Side-chain replacements in a minibinder against a ModE family transcriptional regulator

The target was a ModE family transcriptional regulator from Alphaproteobacteria.

Target sequence: MPDTRLSLRIDLANGSRLGPGKVNLLESVKRCASISAAAREQGMSYRRAWLLIDDMNRAFQVPVVETFPGRSQGKGANVTELGEKLIRLYRDTEARCTAATTEQIVQVEEQTNSEYDAKRVKTDRDPPDAGDA

Starting binder sequence: SDEGFTFDDLRDRAFEIFDEADENNGLSAEELAQLEHMMGSVRVLGRYGAEAAVAFAREVLEEPGKTEPVREAQREIFALLMRYKAANQ

All structures and effects on binding were computed rather than measured, and may be mistaken.

Compared with the starting design, binder Glu36→Trp was predicted to bind far worse. The glutamate had hydrogen-bonded to target Ser34, Ser36 and the Ile35 backbone while resting against Tyr46. With tryptophan, no reliable binding arrangement emerged, probably because its bulky ring could not replace a carboxylate among these hydrogen-bond donors.

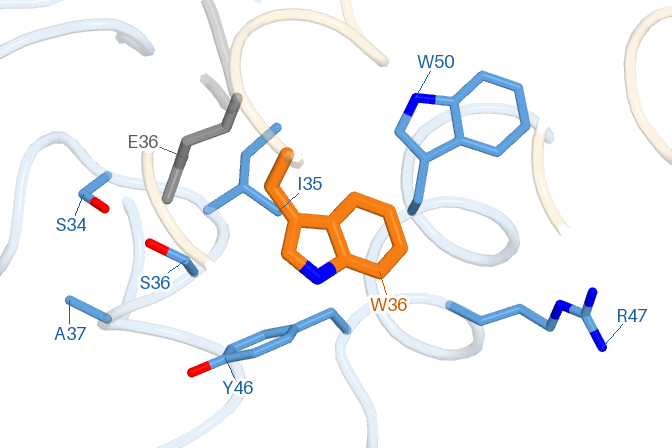
Binder Glu36→Trp near target Ser34, Ile35, Ser36 and Tyr46, with the old side chain gray, the new one orange and target residues blue. Dashes in these pictures mark polar contacts in a single prediction; a bond that most other predictions lack is treated as absent in the text.

The next step examined binder Tyr48→Glu, which greatly diminished predicted binding. The tyrosine had only grazed target Phe68, yet the variant could not be placed with confidence. So slight a contact did not explain the loss.

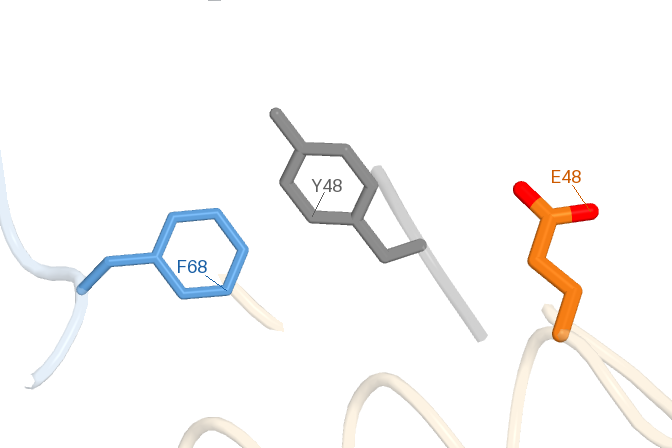
Binder Tyr48→Glu near target Phe68, with the variant overlaid on the earlier design's pose.

All told, the binder Phe15→Glu variant was expected to bind much more weakly. The phenylalanine had lain against target Tyr46, Arg47 and Trp50, and no dependable complex was found without it. Despite the nearby positive charge, this largely aromatic patch appeared to need a nonpolar partner.

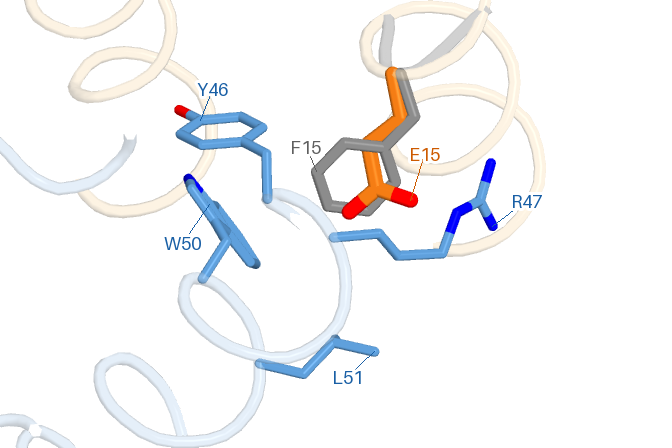
Binder Phe15→Glu near target Tyr46, Arg47 and Trp50, with the variant overlaid on the earlier design's pose.

In the calculations, binder Asp12→Asn weakened binding. The aspartate had formed a salt bridge with target Arg47, whereas the variant's position on the target was uncertain. Asparagine has a similar shape but is neutral, which suggested that the charge mattered.

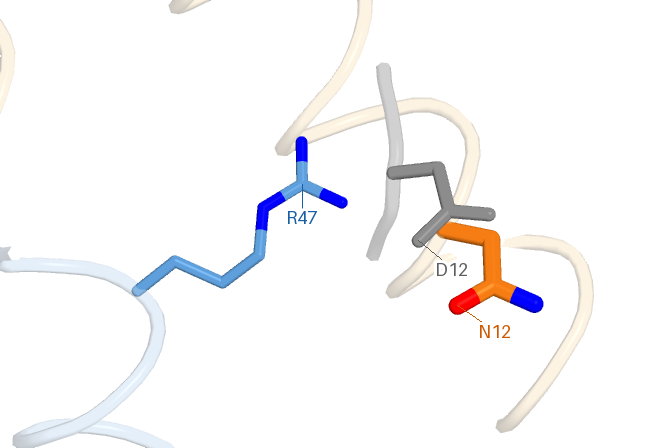
Binder Asp12→Asn near target Arg47.

Binder His37→Ala counted as a large gain in predicted binding. In the second helix, histidine had brushed target Thr67, and alanine just reached Phe68 and Pro69. New contacts appeared elsewhere, with binder Arg47, Val60 and Glu63 meeting target Val62, Pro69 and Gly70, respectively. The smaller side chain may have let the binder settle closer to this stretch. The replacement was carried forward.

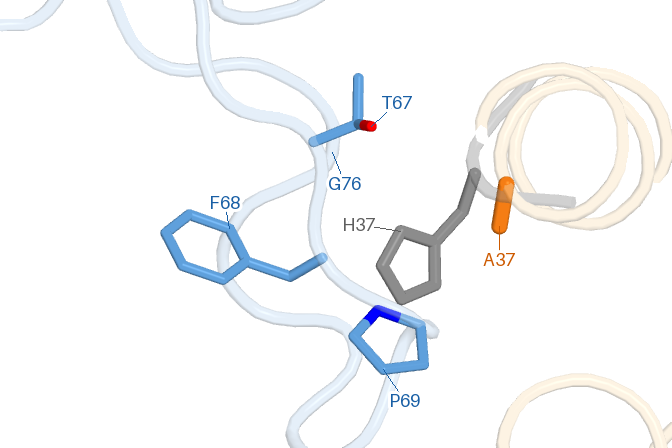
Binder His37→Ala near target Thr67, Phe68 and Pro69.

Against the best design so far, binder Arg47→Tyr was predicted to bind far worse. The arginine had hydrogen-bonded to the backbone of target Asn57 and Gln61 and lain along Val62 and Pro63. The variant had no trustworthy placement, perhaps because a single hydroxyl could not match arginine's several donors.

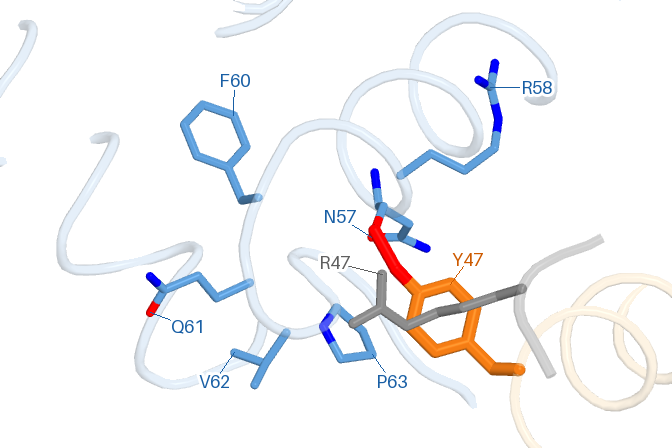
Binder Arg47→Tyr near target Asn57, Gln61, Val62 and Pro63.

The following step tested binder Phe18→Tyr, and modelled binding was enhanced. Both rings, projecting from the first helix, rested on target Tyr46, while binder Glu36 lost its hydrogen bonds to target Ser36. The added hydroxyl may have suited a partly exposed site, but the contacts did not account for the gain. The tyrosine was retained.

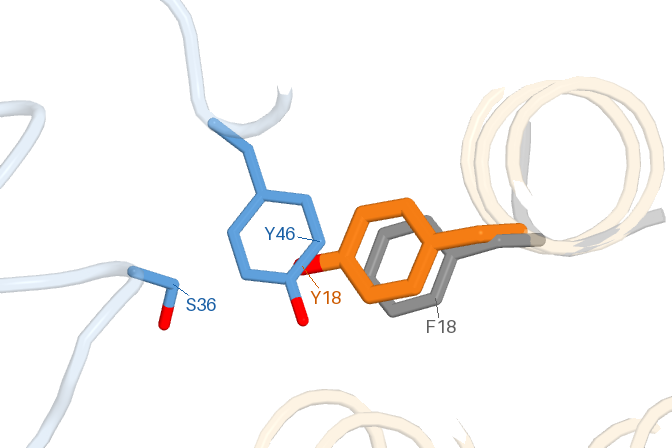
Binder Phe18→Tyr near target Ser36 and Tyr46.

Overall, the binder Val60→Gly variant was expected to bind much more weakly. Valine, in the third helix, had pressed against target Pro69, but glycine only skimmed Pro69 and Gly70. Binder Glu36 regained its bonds to target Ser36, evidently without compensating. The lost nonpolar fit was a likely cause, and glycine may also have loosened the helix.

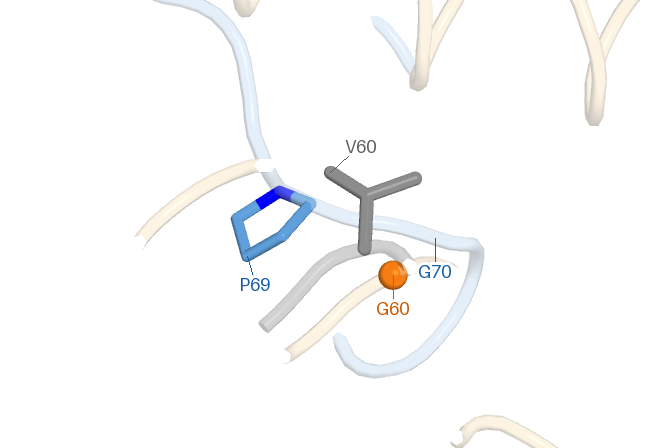
Binder Val60→Gly near target Pro69 and Gly70.

Binder Phe7→Arg was computed to strengthen binding. Phenylalanine had made no lasting contact, whereas arginine reached from the first helix to form a salt bridge with target Asp54, which presumably outweighed repulsion from nearby Arg58. Binder Glu36 recovered a hydrogen bond to target Ser36 but lost its packing against Ile35, and binder Tyr48 took over from binder Arg47 against target Pro63. This variant became the best design so far.

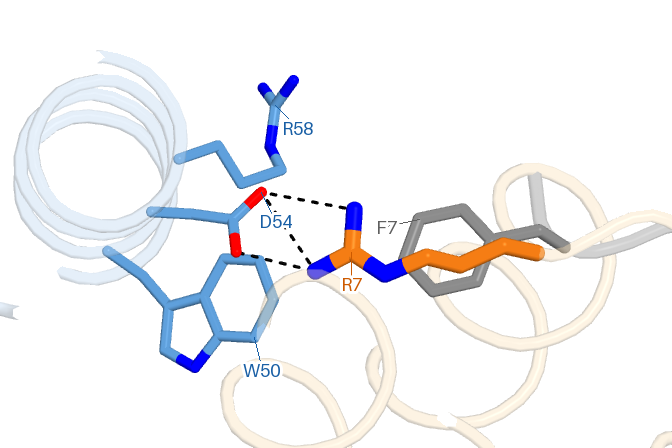
Binder Phe7→Arg near target Trp50, Asp54 and Arg58.

Binder Asp19→Glu was judged roughly neutral for predicted binding and was not kept. Aspartate had no persistent partner, and the longer glutamate made only glancing contact with target Arg47, apparently too little for a useful charge pair.

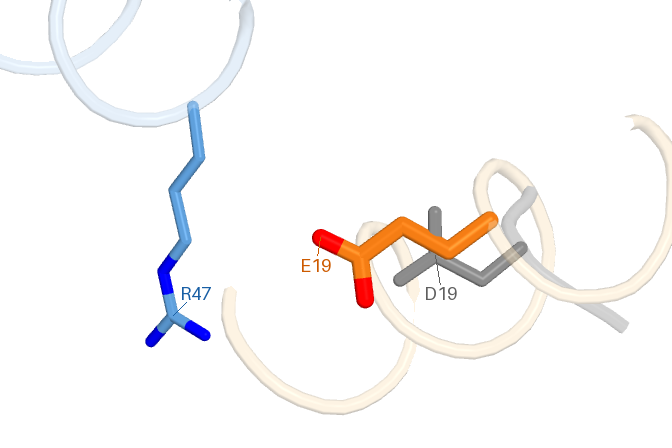
Binder Asp19→Glu near target Arg47.

Relative to the best design so far, binder Glu59→Arg was predicted to bind about equally well. Both side chains lay against target Pro69, suggesting that the contact relied on their hydrocarbon stems rather than their charge. Glutamate stayed in place.

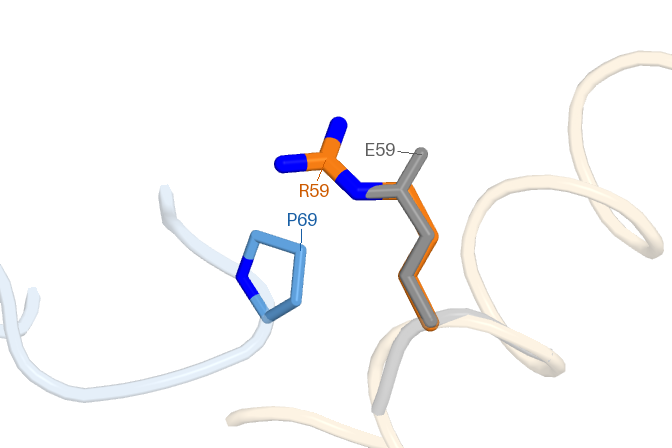
Binder Glu59→Arg near target Pro69.

Binder Arg47→Tyr was then examined in the design carrying Arg7 and Tyr18, and it diminished predicted binding. Tyrosine kept a hydrogen bond to the backbone of target Gln61 and covered Gln61, Val62 and Pro63, but lost the bond to Asn57. Binder Asp19 also paired with target Arg47, and binder Met39 leaned on target Trp50. These additions apparently could not replace arginine's hold on two backbone sites.

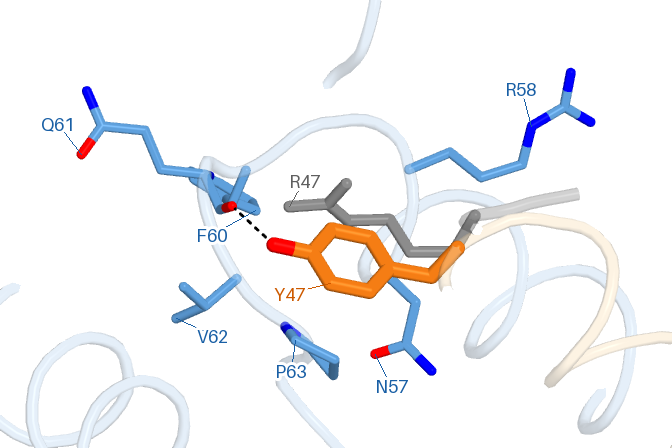
Binder Arg47→Tyr near target Asn57, Gln61, Val62 and Pro63.

On balance, the binder Gln34→Ala variant was expected to bind much as before, and was set aside. Glutamine had only fringed target Arg71 and alanine made no regular contact, so little seemed to depend on this side chain.

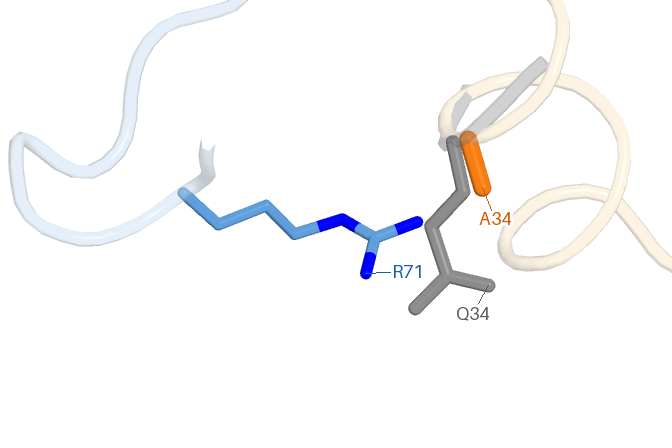
Binder Gln34→Ala near target Arg71.

In the next step, binder Met39→Ile was predicted to weaken binding sharply. The methionine, in the second helix, had shared a backbone hydrogen bond with target Trp50, and the variant yielded no convincing complex. A backbone bond needs no particular side chain, so the stiffer, branched isoleucine may instead have disturbed the local fit.

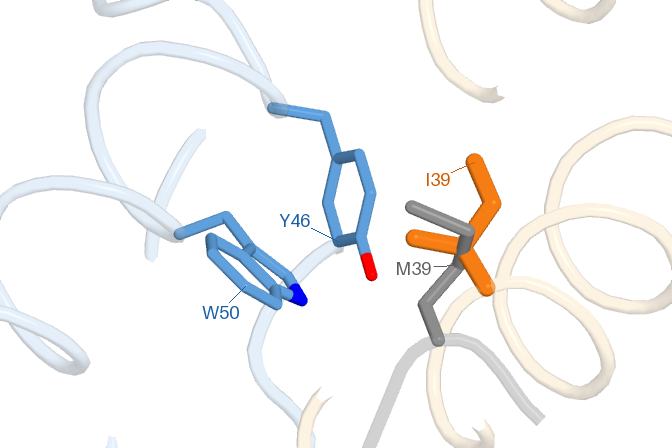
Binder Met39→Ile near target Tyr46 and Trp50.

Binder Val60→Tyr amounted to a large loss in modelled binding. Unlike valine, tyrosine held no stable contact with target Pro69 or its neighbors. Binder Glu63 also left target Gly70, although binder Asp19 gained a salt bridge with target Arg47. Together with the glycine result, this implied that the proline favored a compact nonpolar partner.

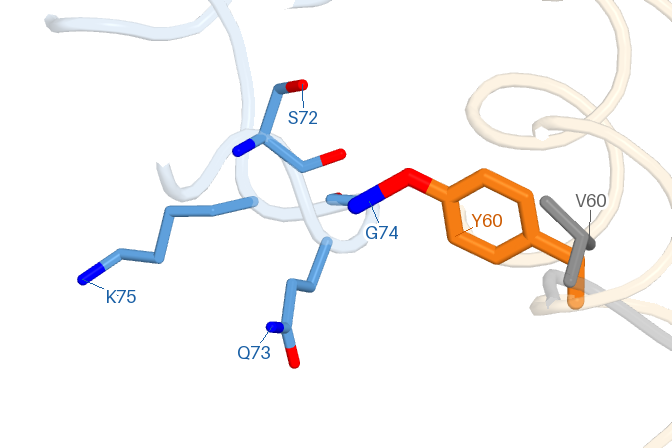
Binder Val60→Tyr near target Ser72, Gln73, Gly74 and Lys75, with the earlier binder overlaid on the new pose.

Set beside the best design so far, binder Arg7→Asn was predicted to bind worse. The short, neutral asparagine lost the salt bridge to target Asp54 and found no other partner. Binder Tyr48 left target Pro63, while binder Glu36 gained contacts with target Ile35 and Ser36. As neither phenylalanine nor asparagine engaged the target, arginine's advantage probably came from its reach and charge.

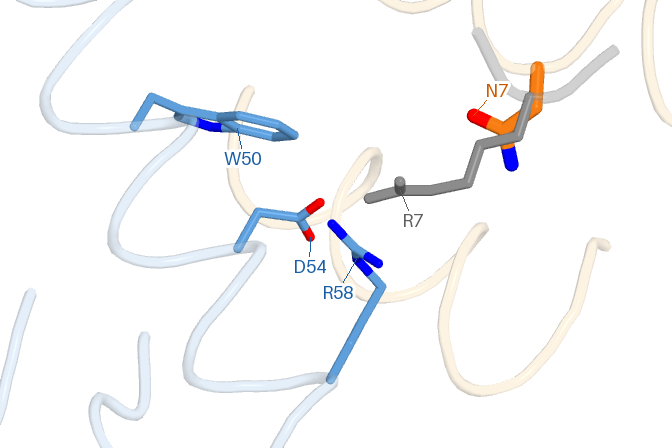
Binder Arg7→Asn near target Trp50, Asp54 and Arg58.

When binder Met39→Phe was examined, predicted binding was greatly diminished. The ring lay against target Tyr46 and Trp50, but the backbone hydrogen bond to Trp50 disappeared. Binder Tyr18, Arg43 and Arg47 lost their contacts with target Tyr46, Asp54 and Asn57, respectively, and new contacts by binder Asp19, Glu36 and Arg47 did not compensate. Like isoleucine, phenylalanine seemed unable to fit where the slender, flexible methionine had.

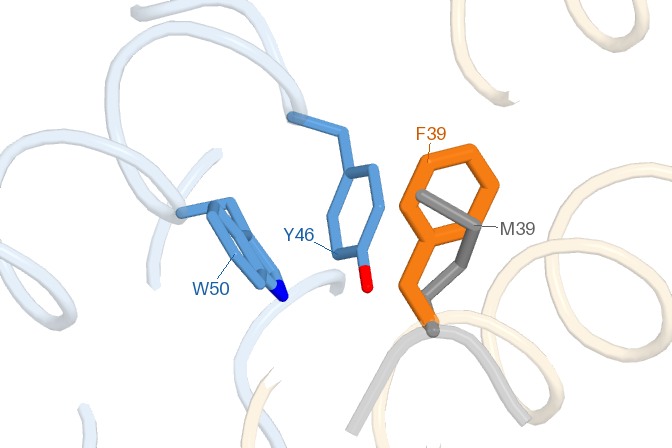
Binder Met39→Phe near target Tyr46 and Trp50.

The best design overall combined His37→Ala, Phe18→Tyr and Phe7→Arg. It had a confidently modelled interface and was predicted to bind far better than the starting design.

Final binder sequence: SDEGFTRDDLRDRAFEIYDEADENNGLSAEELAQLEAMMGSVRVLGRYGAEAAVAFAREVLEEPGKTEPVREAQREIFALLMRYKAANQ

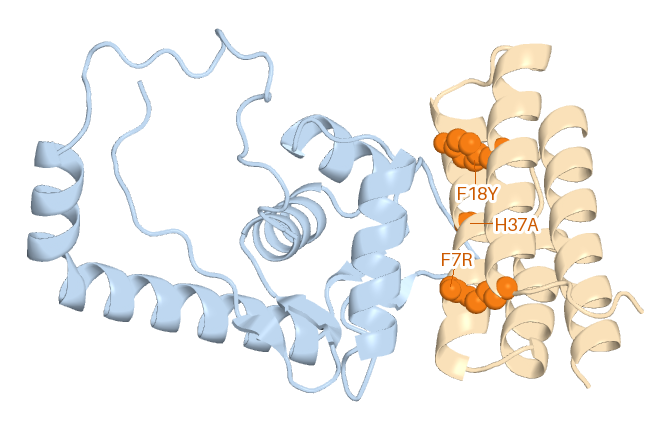
The final complex, with the target pale blue, the binder pale orange and the side chains that differ from the start as orange spheres.

The predictions favored a binder that covered target Tyr46 and Trp50 with aromatic rings, from Phe15 and Tyr18, and kept a flexible methionine at position 39. Binder Arg11, Val42 and Arg43 also lined target Trp50 but were not varied. Around this center, the preferred polar partners were binder Arg7 for target Asp54, binder Asp12 for target Arg47, binder Glu36 for target Ser36, and binder Arg47 for the backbone of target Asn57 and Gln61. Along target Pro63 to Gly70, where binder Phe56 also lay, the models favored a small residue at binder position 37, tyrosine at 48 and valine at 60.

The replacements tried at binder positions 19, 34 and 59 made little predicted difference. The predictions argued against acidic residues at 15 or 48, loss of charge at 7 or 12, rings at 36, 39, 47 or 60, isoleucine at 39 and glycine at 60, even where such a replacement brought new contacts.